A minibinder against a bacterial DUF1905 domain-containing protein

The surface we are looking at is mostly beta strand, with exposed hydrophobic side chains, an arginine and a short serine-glycine loop. It belongs to a bacterial DUF1905 domain-containing protein, and a 93-residue minibinder covers it with its first and fourth helices.

The target sequence: MENSISFDTILLQTGNNTGIRVPDDVIQQLGAGKKPPVLVTINHFTYPSTVGVMSGVYMIPVSSAVRQSAGVKGGDFIRVILRLDAEPRVVAVPLDVQQALDVNQGAKAFFESLSPSGKKKYVSLIEGAKSAETRQKRIDKAITDLVEGKK

The starting binder: SEEEYIEALRIVFEQRFFLELLMNAIDKKEEEDPELSEKLRKILEKLIEELEKLYKAGNLKKFIEKFKEVLNDPELKDVIADLKKEFDDFFNN

The two are predicted to dock like this:
Amino acid sequence: MENSISFDTILLQTGNNTGIRVPDDVIQQLGAGKKPPVLVTINHFTYPSTVGVMSGVYMIPVSSAVRQSAGVKGGDFIRVILRLDAEPRVVAVPLDVQQALDVNQGAKAFFESLSPSGKKKYVSLIEGAKSAETRQKRIDKAITDLVEGKK
Amino acid sequence: SEEEYIEALRIVFEQRFFLELLMNAIDKKEEEDPELSEKLRKILEKLIEELEKLYKAGNLKKFIEKFKEVLNDPELKDVIADLKKEFDDFFNN
Repeated sequence: MENSISFDTILLQTGNNTGIRVPDDVIQQLGAGKKPPVLVTINHFTYPSTVGVMSGVYMIPVSSAVRQSAGVKGGDFIRVILRLDAEPRVVAVPLDVQQALDVNQGAKAFFESLSPSGKKKYVSLIEGAKSAETRQKRIDKAITDLVEGKK
Repeated sequence: SEEEYIEALRIVFEQRFFLELLMNAIDKKEEEDPELSEKLRKILEKLIEELEKLYKAGNLKKFIEKFKEVLNDPELKDVIADLKKEFDDFFNN
């Protein structure tokens, strides 16, 4: 990955949320579309994120955990370094989830078409179950949703 | 002083960003209701002009008070509510 682009900005705050406005020319220089996955560096702390679009502007959310790790707060002048996060992100699929997908080709095909974050959304919901009964119910619902093409 | 100048820059930068988002939200309504979109655009442009005069005059306190009036403008209420929901959805998803 060759393209690392830096810019200075103010860490925007609204309510309890903070984010980075990414200039249009930075998105163009990255060359990976409007919503690229990126590695974000602030004050020598680097974290993965995805550029989003909110009301016509490009934004990267900055969580409270990231603010704490980077030593920043809303309203701070910061230097942001972005580069594309081009490494493949393999989502670990638990064996029971994979077995359920293998039995249902429609659900499997749709799941495999999802981005890593889309796959992780399903896997994280299932893994958050505290009992085996709840886990199985969440697997069954996930399969149904995947057959219907829900992201 | 330098500290007061830097604080004024932060406030104006954050409020100009919100005004940009608000204008974009108004422009999105043009496809559904071009007469409403034009009306809201003119209202917001007039408010922005007043804010710029206060900024150029260096009156940060009145700038902030005027910006609060924009947030509470009854004709902008629905667009502002929609924008706030979009903002919350972006950060909570």

All the structures and binding outcomes that follow are computed; none is measured.

1. We begin in helix 4 with Phe90→Leu, replacing a ring that rests on the target's Gly52, Met54, Met59 and Pro61. Predicted binding is diminished, so we keep the starting design. The variant cannot be placed reliably on the target, which suggests that leucine covers this patch less well.

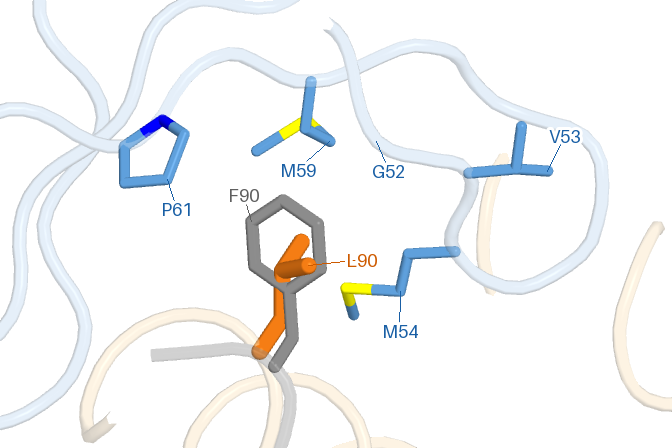
Phe90→Leu, with the old side chain gray, the new one orange, and target residues including Met54, Met59 and Pro61 blue. Each close-up shows one of several predicted models, with close polar atoms joined by dashes; a bond that most other predictions lack is treated as absent in the text.

2. In helix 1, Phe13→Ile replaces a ring lying against target Ile10 and Leu12. The computed outcome is an improvement, and we carry the edit forward. Isoleucine meets target Ile10 and Phe77, while binder Glu14 gains a hydrogen bond to the target's Gln13 backbone and binder Arg10 nears the like-charged target Lys73. A smaller side chain may let the helix settle better.

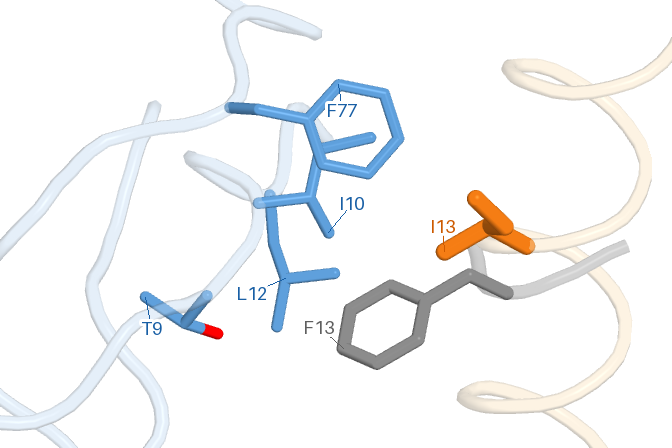
Phe13→Ile beside target Ile10, Leu12 and Phe77.

3. Phe91→Tyr adds a hydroxyl to a helix 4 ring that touches target Asn17, Thr18, Gly19 and Pro61. With it in place, the binder is expected to bind better, and tyrosine stays. It retains those contacts and hydrogen-bonds to the Gly19 backbone, a plausible source of the gain. Binder Arg10 also moves away from target Lys73.

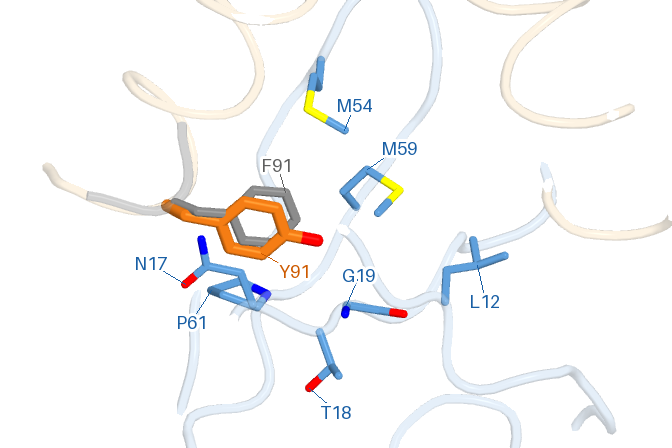
Phe91→Tyr with target Asn17, Thr18, Gly19 and Pro61.

4. Leu21→Ile reshapes a helix 1 residue that lies against target Ser55 and Val57 and hydrogen-bonds to Ser55 through its own backbone. The prediction is no real change, so leucine remains. Isoleucine loses the Ser55 packing but keeps the hydrogen bond and the Val57 contact, which apparently suffice.

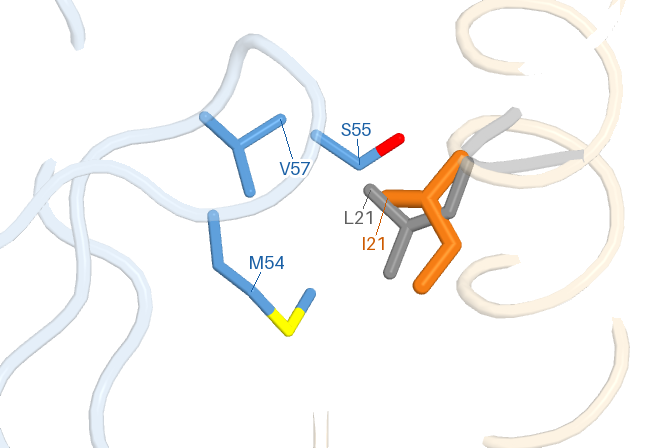
Leu21→Ile near target Met54, Ser55 and Val57.

5. Leu21→Ala cuts back that same side chain on target Ser55 and Val57. We drop this variant, as it is predicted to bind worse. Only the backbone hydrogen bond survives, so the lost packing probably matters.

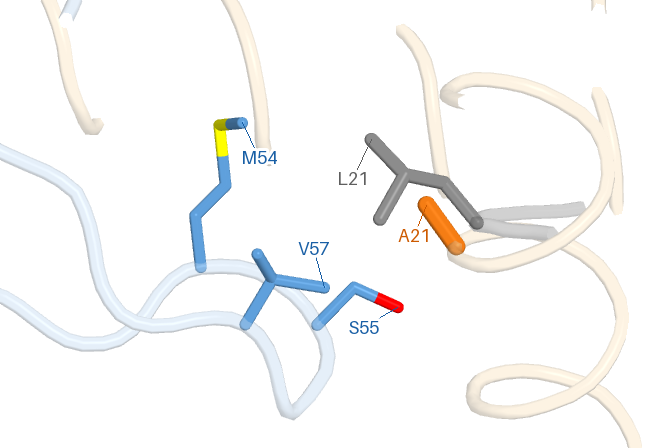
Leu21→Ala near target Met54, Ser55 and Val57.

6. Here we examine Arg10→Lys/Glu14→Asp in helix 1. The arginine touches target Ile10 and Gly75, hydrogen-bonding to the latter's backbone; the glutamate by now only grazes target Ile10 through Gln13 and Gly75. Modelled binding is enhanced, and both edits go forward. Lysine touches Gly75, and aspartate sits against Gln13 and hydrogen-bonds to its backbone. Binder Leu21 also gains target Met54, while binder Ile13 loses target Phe77. The Gln13 contact may help, but we cannot credit either edit alone.

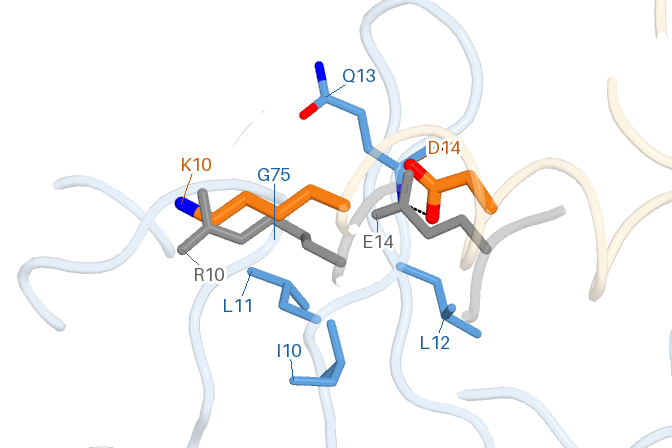
Arg10→Lys/Glu14→Asp with target Ile10, Leu12, Gln13 and Gly75.

7. Phe90→Tyr puts a hydroxyl on the ring covering target Gly52, Met54, Met59, Ile60 and Pro61. The computed outcome is a large loss against the best design so far, and phenylalanine stays. No dependable bound arrangement emerges; perhaps this largely nonpolar patch offers the hydroxyl neither room nor a partner.

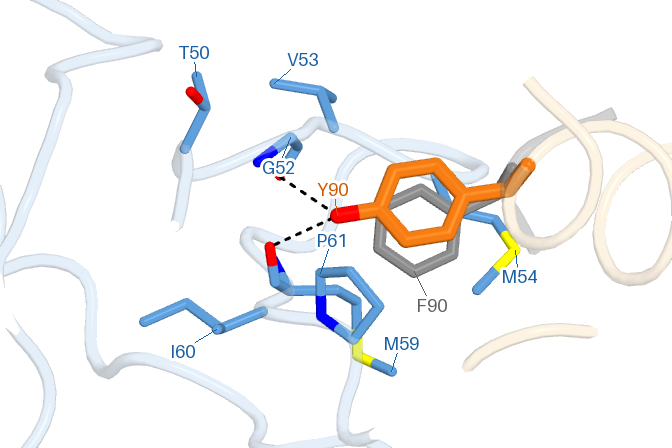
Phe90→Tyr among target Gly52, Met54, Met59, Ile60 and Pro61.

8. Ile13→Thr changes a residue that now only brushes target Ile10 and Leu12. With threonine, the binder is expected to bind worse, so we retain isoleucine. Threonine does pack against Ile10, so contacts alone do not explain the loss. Its hydroxyl may suit these hydrophobic neighbours poorly.

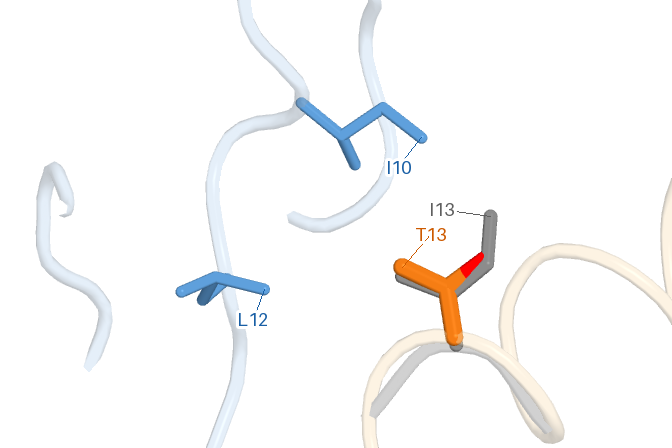
Ile13→Thr beside target Ile10 and Leu12.

9. Ala25→Lys lengthens a helix 1 residue that scarcely reaches target Ser55. The result is no real change in predicted binding, and alanine stays. Lysine also just grazes Ser55, presumably leaving its charge in solvent, while binder Lys10 comes close to target Lys73.

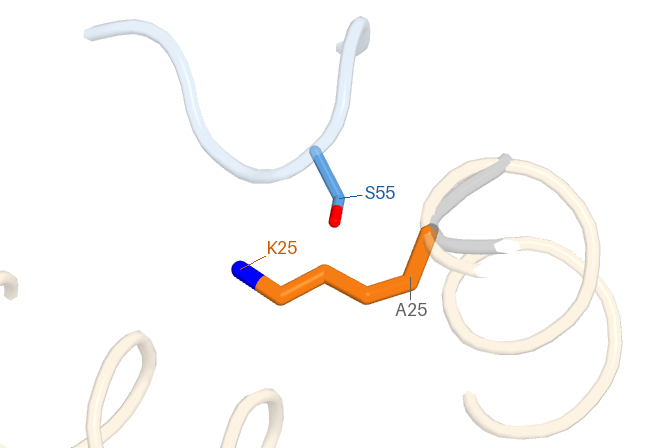
Ala25→Lys near target Ser55.

10. Phe87→Glu puts an acid in helix 4, where the ring lies on target Thr14 and Met54. This variant is a keeper, predicted to bind better. Glutamate retains only Met54, binder Leu21 loses its own Met54 contact, and binder Lys10 approaches target Lys73. These contacts do not explain the gain, though a partly exposed site might suit a side chain with a nonpolar stem and a charged tip.

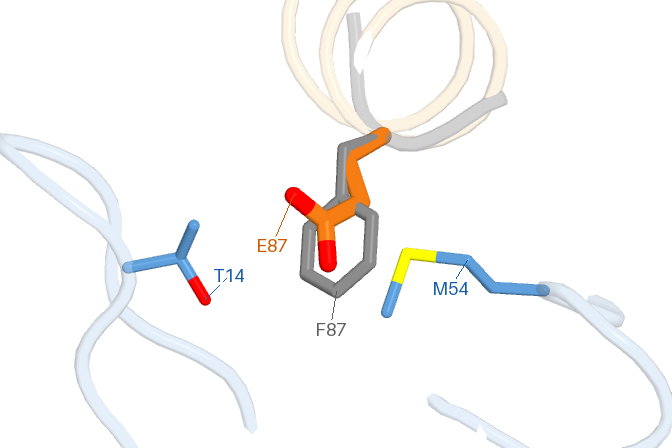
Phe87→Glu with target Thr14 and Met54.

11. Now we examine Ala25→Lys with binder Glu87 present, the alanine still just skimming target Ser55. Computed binding is essentially unaffected, and we again keep alanine. Lysine adds no firm contact, and although binder Lys10 parts from target Lys73, that brings no evident benefit.

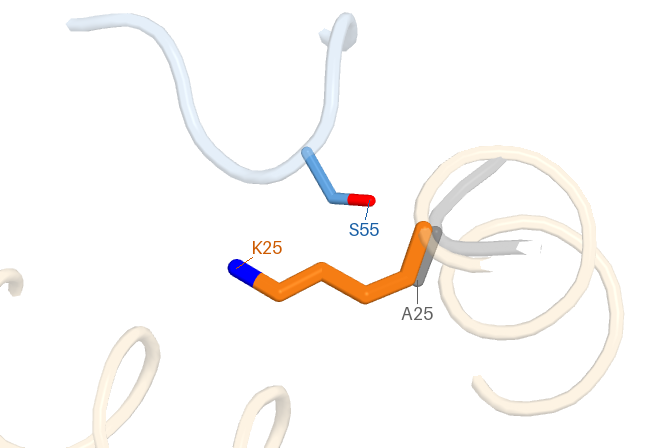
Ala25→Lys beside target Ser55.

12. Phe17→Ala/Ile64→Gln removes a helix 1 ring that contacts target Leu12, Arg21, Val57 and Met59, and changes a helix 3 residue with no consistent target contact. The predicted outcome is a large loss, and neither edit is kept. The binder's placement becomes uncertain. Losing the ring is the likelier cause, but the glutamine could also disturb the binder's fold, and we cannot separate the two.

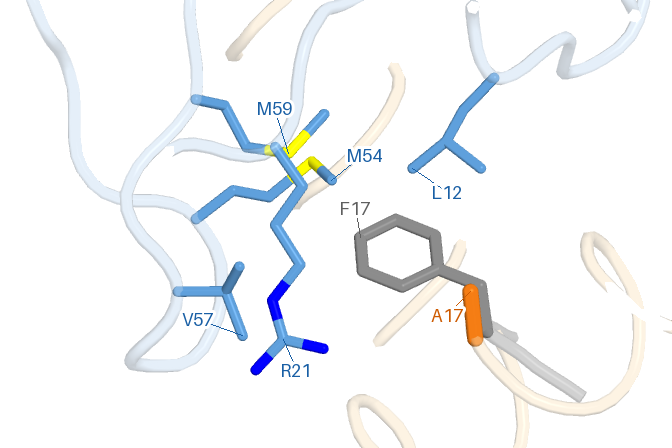
Phe17→Ala with target Leu12, Arg21, Val57 and Met59.

13. Leu21→Phe enlarges the side chain resting on target Ser55 and Val57. With this ring, the binder is expected to bind far worse, so leucine stays. Phenylalanine keeps the backbone hydrogen bond and touches target Leu12, Met54 and Val57. Along the helix, binder Lys10 trades target Gly75 for Ile10 and Phe77, and binder Asp14 loses its packing against target Gln13. The extra bulk may push helix 1 out of register.

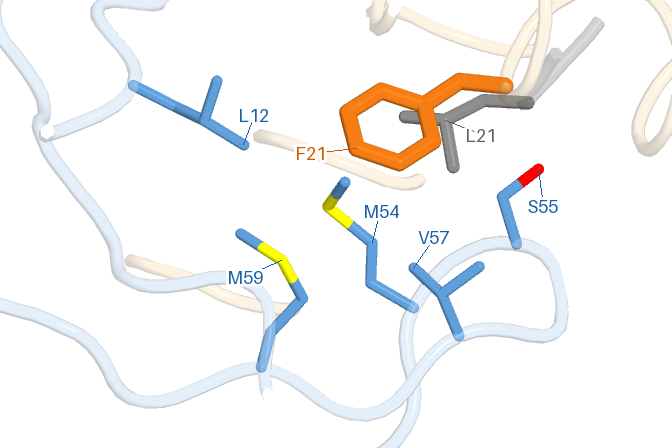
Leu21→Phe among target Leu12, Met54, Ser55 and Val57.

14. Glu87→Asp shortens the acid lying on target Met54. The outcome is a large loss of modelled binding, and we keep glutamate. Aspartate still touches Met54, so the contacts leave this unexplained. Perhaps its shorter stem holds the charge too near the methionine, a problem that both glutamate and phenylalanine would avoid.

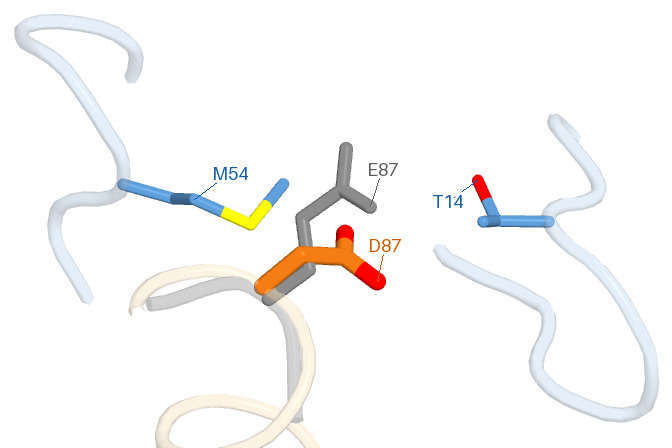
Glu87→Asp with target Thr14 and Met54.

15. Lys10→Ser removes a positive side chain that touches target Gly75 and sits near target Lys73. This variant brings neither predicted gain nor loss, so lysine remains. Serine hardly reaches Gly75; lost packing and relieved repulsion may cancel, or both may be minor.

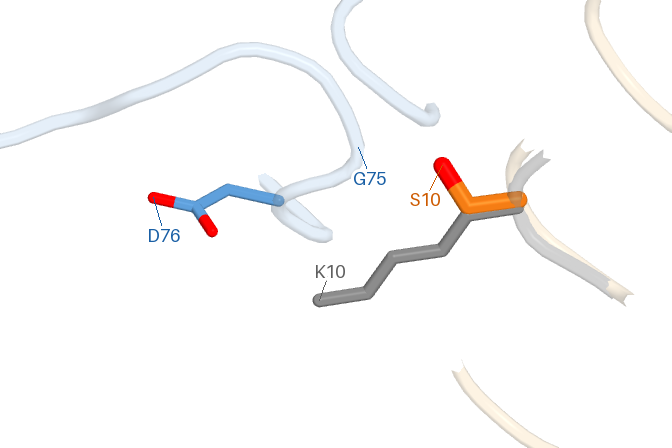
Lys10→Ser near target Gly75 and Asp76.

16. With Asp14→Asn, we neutralize the residue that packs against target Gln13 and hydrogen-bonds to its backbone. Predicted binding is diminished, and aspartate stays. Asparagine keeps the hydrogen bond but loses the packing, suggesting that the carboxylate holds this strand more snugly.

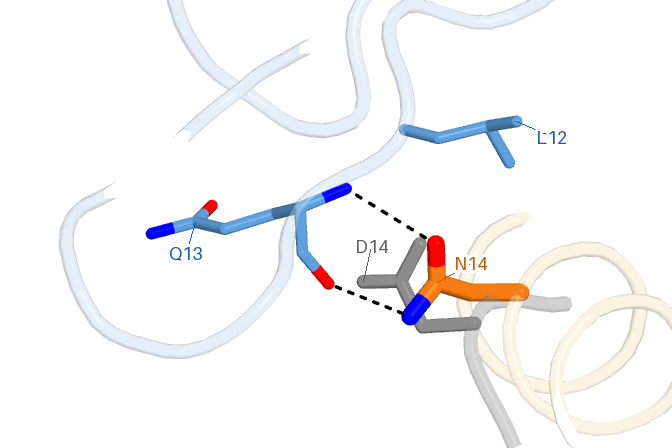
Asp14→Asn beside target Leu12 and Gln13.

The best design overall is variant 10, carrying Arg10→Lys/Phe13→Ile/Glu14→Asp/Phe87→Glu/Phe91→Tyr. It is predicted to bind far better than the start, with a confidently modelled interface.

Its sequence: SEEEYIEALKIVIDQRFFLELLMNAIDKKEEEDPELSEKLRKILEKLIEELEKLYKAGNLKKFIEKFKEVLNDPELKDVIADLKKEEDDFYNN

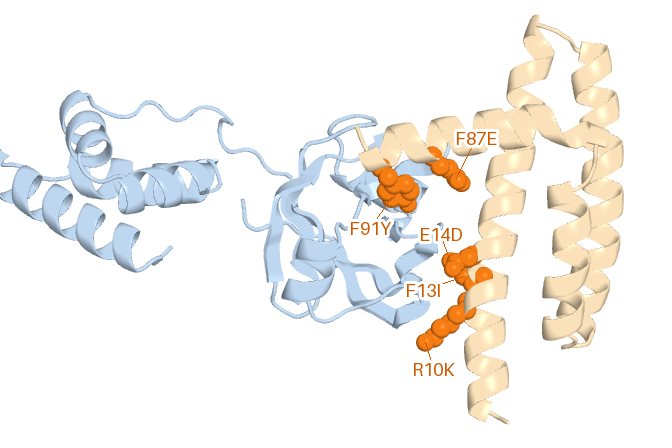
The whole final complex, with the target pale blue, the binder pale orange and the side chains that differ from the start as orange spheres.

So what does this target want from a binder? In helix 4, the predictions favor Phe90 over leucine or tyrosine on the patch around target Met54, Met59 and Pro61. Next door they favor Tyr91, although its hydrogen bond to target Gly19 is absent from the final model. Binder position 87 does best with glutamate, and charge alone is not enough, since aspartate fares far worse.

In helix 1, the predictions favor a compact hydrophobic isoleucine at 13, aspartate at 14 against the target's Gln13 backbone, and leucine or isoleucine at 21 against target Val57. Binder Phe17 looks worth preserving, though it is changed only in a pair. Binder Glu20 forms a salt bridge with target Arg21, and binder Asn24 and Glu86 hydrogen-bond to the target's Ser55 backbone, but no variant tests these. Binder positions 10 and 25 tolerate the edits tried. What the predictions disfavor is a polar threonine at 13, an amide at 14, and a side chain much smaller or larger than leucine at 21.